Fitting a nanobody to a Chitinophaga thioredoxin domain-containing protein

How does a binder cover a surface where greasy side chains lie among charged ones? The largely helical site on this thioredoxin domain-containing protein from Chitinophaga poses that problem: burying nonpolar groups is favorable, but stripping water from a charge has a cost. All structures and outcomes here are computed predictions, and none was measured.

Target sequence: MRLHTVLLGCGLLLSSVTMAQSVKGQLKGKIEMKQLTSDSAFAWFYTGVNRYDANTNMVNYIKTNKDKIQLVALVNTTDDASKKLLPAFYKVMILASVPEESIHLYGADNSGNTGNAVADGYKVKRVPVILVMRDGKEEGRISGSPKQTVEDDLAQIIMKMNNKKD

Starting nanobody: QVQLAESGGGLVQPGGSLRLSCSASGGFLFAFDMGWYRQAPGKQRELVASIGGLLDDSTNYADSVKGRFTISRDNVEKRVYLEMNNLKPEDTAVYYCNAKFGDDDYWGQGTQVTVSS

Predicted complex (target, then binder):
Amino acid sequence: MRLHTVLLGCGLLLSSVTMAQSVKGQLKGKIEMKQLTSDSAFAWFYTGVNRYDANTNMVNYIKTNKDKIQLVALVNTTDDASKKLLPAFYKVMILASVPEESIHLYGADNSGNTGNAVADGYKVKRVPVILVMRDGKEEGRISGSPKQTVEDDLAQIIMKMNNKKD
Amino acid sequence: QVQLAESGGGLVQPGGSLRLSCSASGGFLFAFDMGWYRQAPGKQRELVASIGGLLDDSTNYADSVKGRFTISRDNVEKRVYLEMNNLKPEDTAVYYCNAKFGDDDYWGQGTQVTVSS
Repeated sequence: MRLHTVLLGCGLLLSSVTMAQSVKGQLKGKIEMKQLTSDSAFAWFYTGVNRYDANTNMVNYIKTNKDKIQLVALVNTTDDASKKLLPAFYKVMILASVPEESIHLYGADNSGNTGNAVADGYKVKRVPVILVMRDGKEEGRISGSPKQTVEDDLAQIIMKMNNKKD
Repeated sequence: QVQLAESGGGLVQPGGSLRLSCSASGGFLFAFDMGWYRQAPGKQRELVASIGGLLDDSTNYADSVKGRFTISRDNVEKRVYLEMNNLKPEDTAVYYCNAKFGDDDYWGQGTQVTVSS
């Protein structure tokens, strides 16, 4: 039917869990930033943000284009690949001044289940993944690890997006 | 774009106390170095207190306020506080909230603190 459908059932049943549930340091569902910054189980996140050195030129390119895109990240917070990718991604987002509301973060369990209908709509087979979205359409993704760096890969996706139509 | 709004200023007698609050929106507050600056009439803006970002929690205070003022932050509620005790007339100034990350530098509108008998 439609990729952008976010309502299910009768439309009166939207009162759902709005924050990810945490079991043994694994966040499942929609992750809010306060969950990553207020619990020492997630120290790897802010330590990783602090350590990551982002390429300034690529960050600046993302910054100039930040209002054209939405970012969706699906991760497993106990997974080494996710623990590497997510802090690097957020360092780049912070430096590029991407609005927090433009970034949608979801956690999956070891079976890949998010327990969240919106996240399931992206049809992601394996995490971690970062999707670059424009007007509800996926323009590109980083799966597992970037080919170059997070900022290089994102910049390349955005350049390709910009070259499709003028 | 981070937006900052200060509150809690006012008129107080010498020896009194005030608590300034700064609310932040539009950004990732946990990442920013936060600070309070003040500017008295005819003087340059000066640092009063700062607290490090990325959960560094390191604080720095101007010598004139050490032991009397305390900076703190609440990353969940996106607020920064300045507890001011044993206020003196020389603390009279407009107080500004500041947020810094990389080359980005954001300021609030300021709140007046007046210490007078």

The binder begins with F28 against target Y90, I94, E100 and I103, and F101 against target K91, I94 and L95. Each mutant is compared with the baseline, the best design so far.

Does the L54T, L55S, F101Y mutant gain or lose affinity? It loses predicted affinity. In the baseline, the two leucines cover target Y46, V49 and N50. Shrinking them and adding hydroxyls may weaken nonpolar packing, but the mutant cannot be placed reliably.

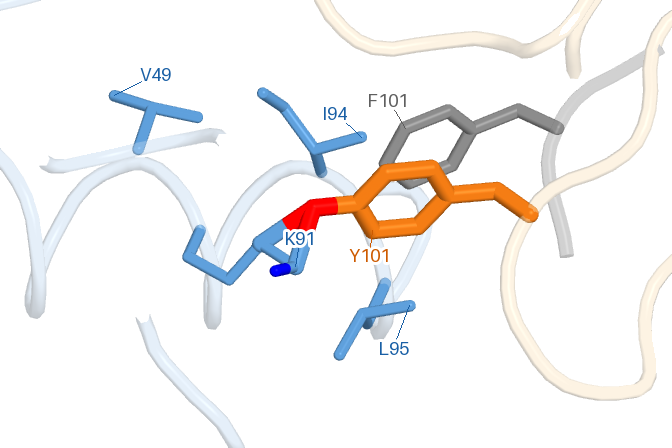
F101Y is shown with target V49, K91, I94 and L95, with the old side chain gray, the new one orange and the target blue. These views use one predicted model apiece and draw its polar contacts as dashes; the text counts only contacts that most of the models share.

Is a binder with L54F, D104G and Y106R at least as good as the baseline? No, it is predicted to fall short. Glycine cannot keep D104's salt bridge to target K63, but with three changes and an uncertain pose, the cause stays open.

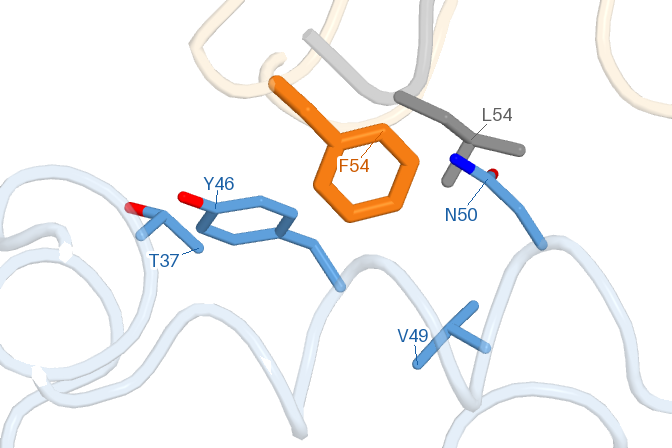
L54F is shown with target T37, Y46, V49 and N50.

If the binder carried G27D, L54K and L55K, would binding strengthen? No, it is expected to weaken. No dependable pose emerges. The lysines plausibly bring unwelcome charge to target Y46 and V49, while the aspartate could repel target E100.

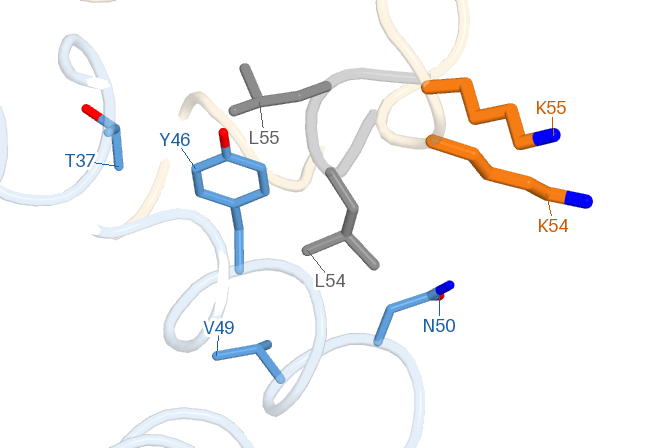
L54K and L55K are laid onto the earlier pose beside target T37, Y46, V49 and N50.

Does D104L improve binding? Yes, predicted binding improves greatly, and this mutant becomes the baseline. The CDR3 residue trades a salt bridge to target K63 and a hydrogen bond to target S97 for packing against target L95. Burying leucine apparently outweighs those polar bonds, which must compete with water.

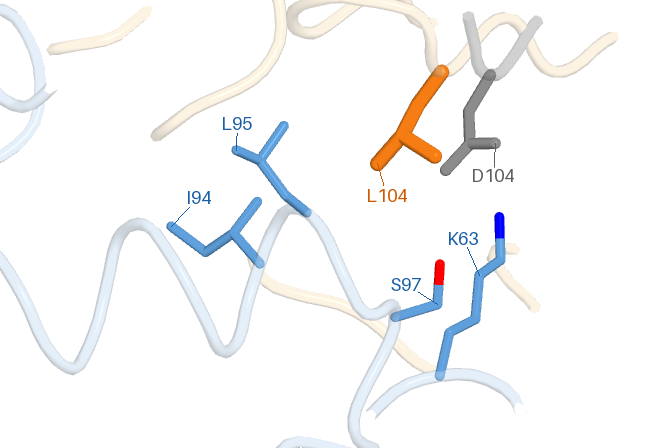
D104L is shown with target K63, I94, L95 and S97.

How do F28L, F30Y and Y106F alter the interaction? The modelled interaction is greatly diminished. The binder gives up F28's ring against target Y90 and I94, and the hydroxyl of Y106, which now hydrogen-bonds to target S97. Either loss could matter, though the new arrangement is unresolved.

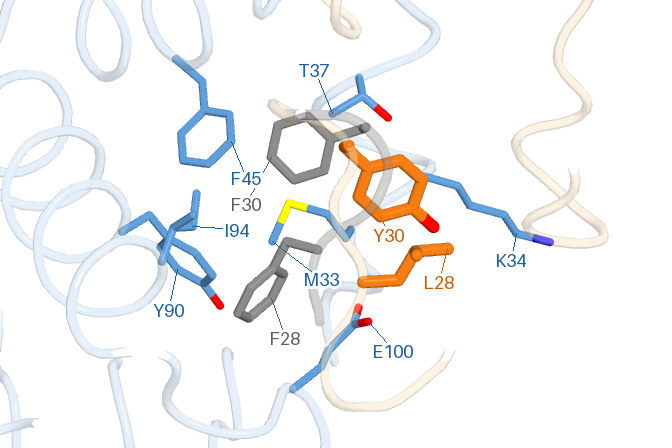
F28L and F30Y are laid onto the earlier pose near target M33, T37, Y90 and I94.

Do D57R, G102D and D103R raise or lower affinity? They raise predicted affinity, and all three are kept. None of the old residues touches the target steadily. Now R57 hydrogen-bonds to the backbone of target T37, D102 pairs with target K91, and R103 hydrogen-bonds to target T56 and the A54 backbone. Both new CDR3 residues also lean on target L95. Recruiting idle positions probably helps, though no single mutation can take the credit.

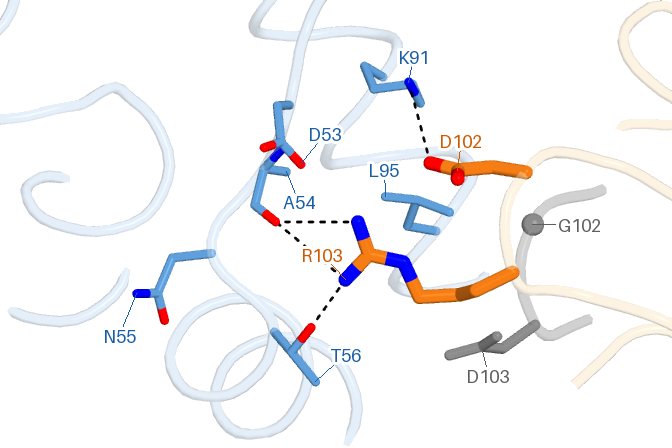
D103R and G102D are shown with target D53, A54, T56, K91 and L95.

Does the A31L, L55F, F101Y mutant at least match the new baseline? No, its predicted binding is weaker. Y101 gains a hydrogen bond to target N50 but leaves target V49 and L95, and L31 only grazes target I94, where alanine fits closely. The polar gain may not repay the lost packing.

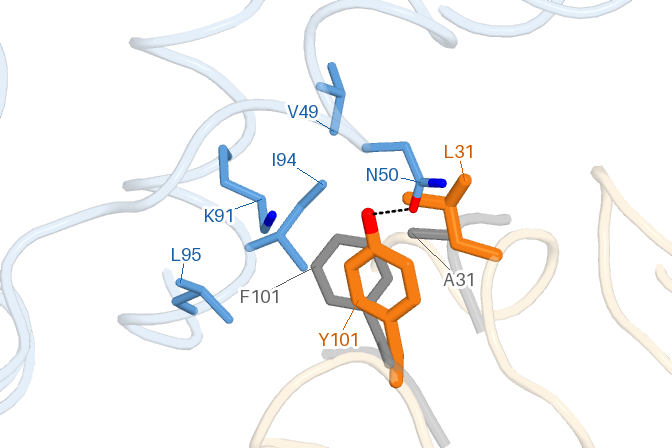
F101Y and A31L are shown with target V49, N50, I94 and L95.

Would L29F, F30R and F32Y in CDR1 make binding stronger? Yes, it is expected to strengthen, and this mutant becomes the baseline. R30 keeps phenylalanine's contact with target M33, leaves target T37 and forms a salt bridge with target E100. Binder K78 switches from E100 to target E101, so both acids have partners. That pairing is a likely benefit, since F29 makes no steady contact and Y32 only brushes the surface.

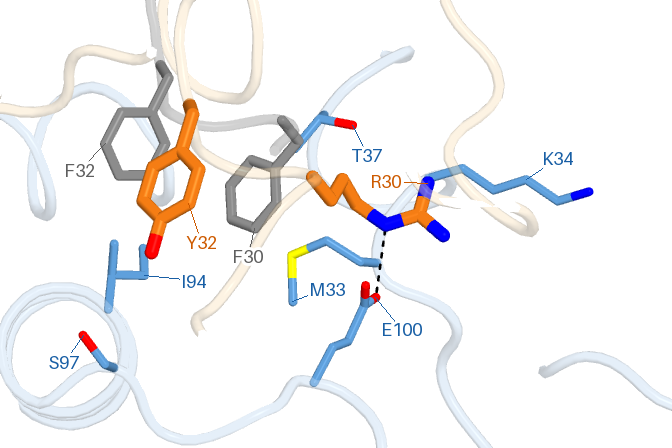
F30R and F32Y are shown with target M33, I94, S97 and E100.

Is binding improved by L54F, R57K and F101L? No, predicted binding declines sharply. F54 exchanges target M33 and F45 for Y46 and N50, the smaller L101 loses target V49 and L95, and K57 finds no steady partner. Binder R30 also loses its salt bridge, suggesting that even chemically similar replacements can disturb the wider fit.

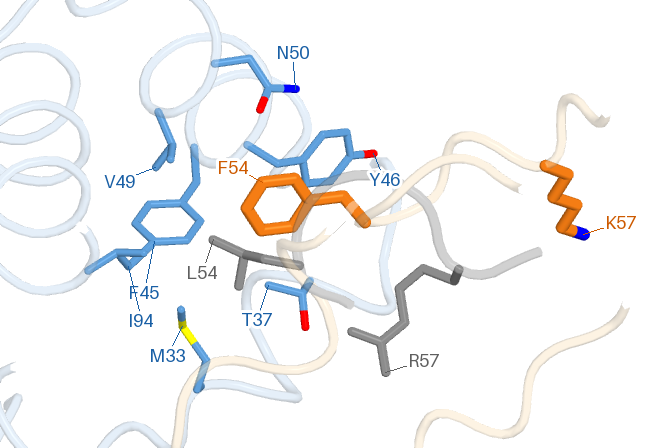
L54F and R57K are shown with target M33, T37, F45, Y46 and V49.

What do L55I, F101E and R103N do to the interaction? They greatly diminish it in the prediction, leaving no trustworthy pose. Glutamate likely suits target V49, I94 and L95 poorly, and asparagine cannot keep the salt bridge that baseline R103 now makes with target D53.

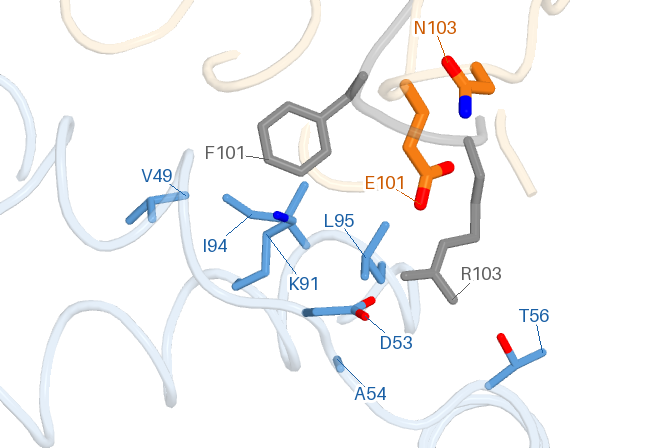
F101E and R103N are laid onto the earlier pose near target V49, D53, I94 and L95.

Does the F28W, Y32F, D102R mutant gain or lose affinity? It loses a great deal of predicted affinity. W28 keeps the old contacts and adds target M33 and the V98 backbone, while F32 has no steady contact. R102 puts a positive charge beside target K91 and pairs with target D53, which binder R103 loses. The disrupted charge pairing may outweigh anything tryptophan adds.

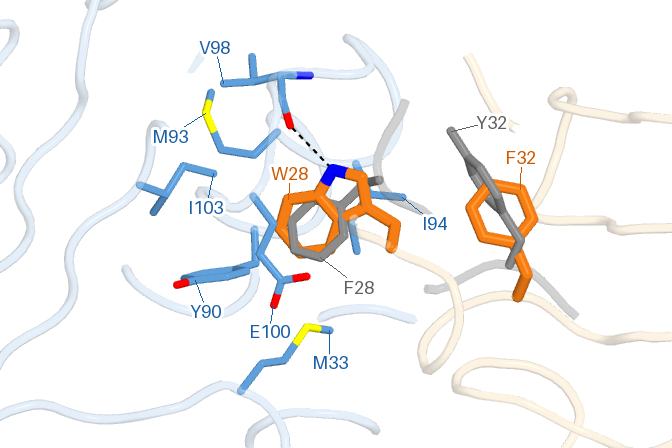
F28W and Y32F are shown with target M33, Y90, I94, V98 and I103.

Can a binder with G27D, F28L and Y32Q equal the baseline? No, it is predicted to fall far short. Its placement is uncertain, but leucine may underfill F28's space beside target Y90 and I94, and D27 brings an acid near target E100. Both mutants carrying F28L so far fare very poorly, each with other changes.

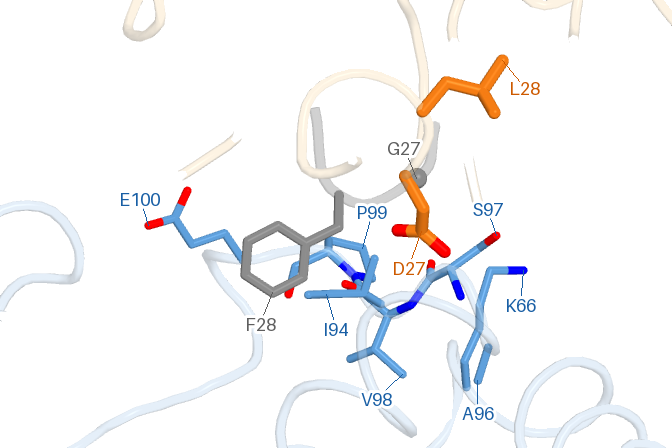
F28L and G27D are laid onto the earlier pose near target I94, S97, P99 and E100.

If the binder carried R30L, would binding strengthen? No, it is expected to weaken greatly. Leucine still touches target M33 and adds K34, but the salt bridge to target E100 disappears, as does the one from binder K78 to target E101. This single mutation shows that arginine matters here, probably through its charge.

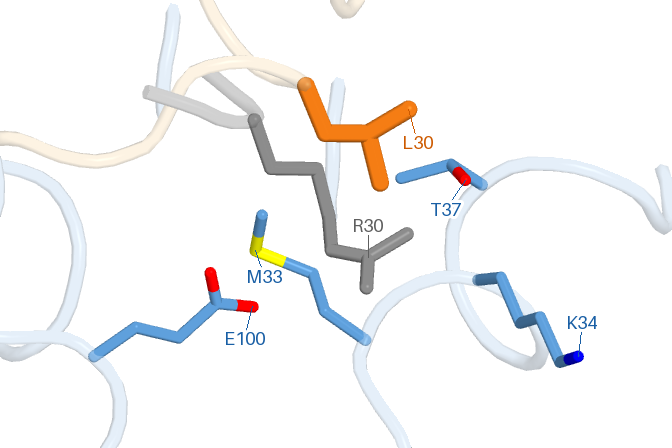
R30L is shown with target M33, K34, T37 and E100.

Do G27M, R30I and L104F improve binding? No, computed binding declines steeply. M27 only skims target S97, and F104 rests on target L95 as leucine does. I30 still touches target M33 and E100, yet the salt bridges to E100 and E101 are gone, again suggesting that packing cannot replace the charge.

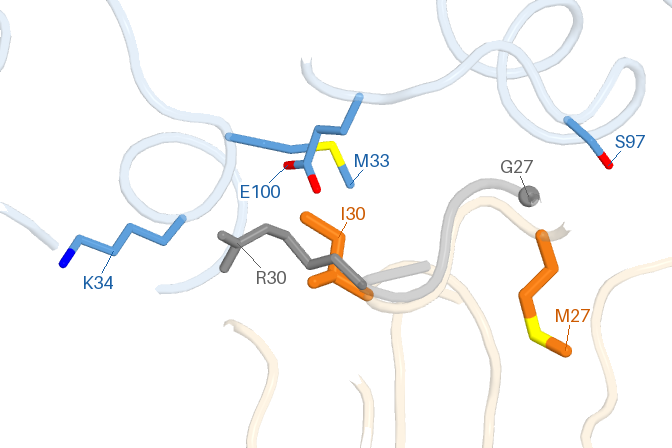
R30I and G27M are shown with target M33, K34, S97 and E100.

How do L54E, D102M and R103Y change the interaction? The modelled interaction is much diminished, and the binder sits differently. M102 and Y103 move onto the patch around target Y90 and I94, giving up the salt bridges to target K91 and D53. E54 replaces leucine's packing with a backbone hydrogen bond to target Y46. The new contacts apparently do not make up for the old.

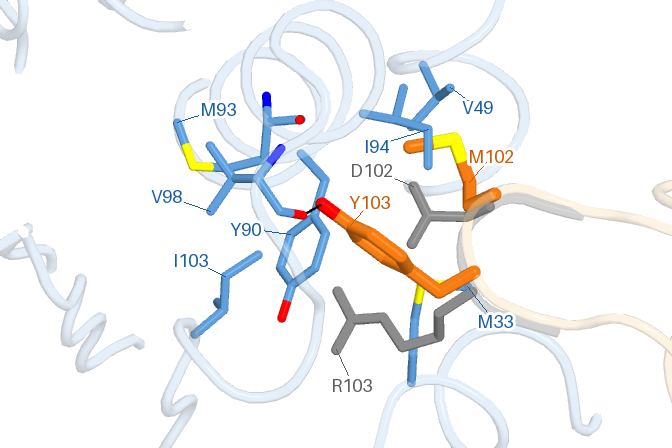
R103Y and D102M are shown near target M33, Y90, M93 and I94, with the old binder laid onto the new pose.

Do R30Y, D33T and R57G raise or lower affinity? They lower predicted affinity. Y30 lies against target M33 and T37 without pairing with E100, and the salt bridges to target E101 and D53 also lapse. Neither T33 nor G57 makes steady contact, so lost charge pairing is the likeliest explanation.

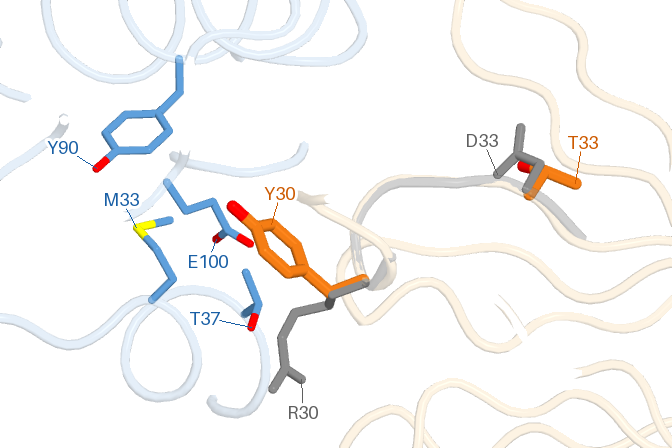
R30Y and D33T are shown near target M33, T37, Y90 and E100, with the old binder laid onto the new pose.

The best design carries L29F, F30R, F32Y, D57R, G102D, D103R and D104L. It is predicted to bind far better than the start, and its interface is modelled with confidence.

Final nanobody: QVQLAESGGGLVQPGGSLRLSCSASGGFFRAYDMGWYRQAPGKQRELVASIGGLLDRSTNYADSVKGRFTISRDNVEKRVYLEMNNLKPEDTAVYYCNAKFDRLDYWGQGTQVTVSS

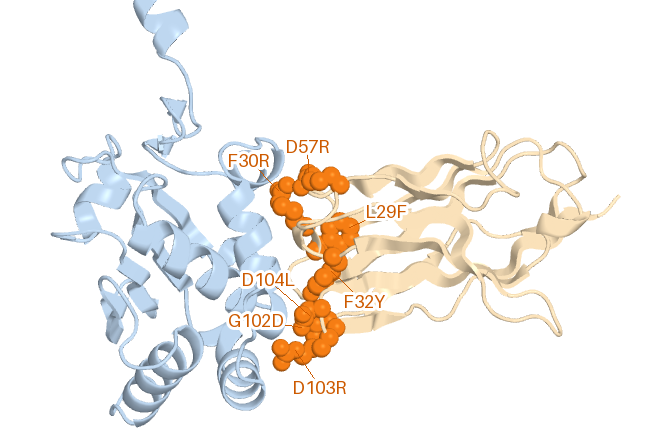
The final complex is shown with the target pale blue, the binder pale orange and side chains that differ from the start as orange spheres.

The predictions favor a nonpolar core bordered by matched charges. Binder F28 and F101 share target I94, binder L54 and L55 cover the region around target Y46 and V49, and binder L104 rests on target L95. Around them, binder R30, K78, D102 and R103 pair with target E100, E101, K91 and D53, respectively. Leucine at 104 and arginine at 30 have the clearest support, because single mutations test them. The other preferences are inferred from combined changes, which argue against polar or charged residues at 54 and 55, replacing phenylalanine at 28 or 101, and placing a positive charge beside target K91.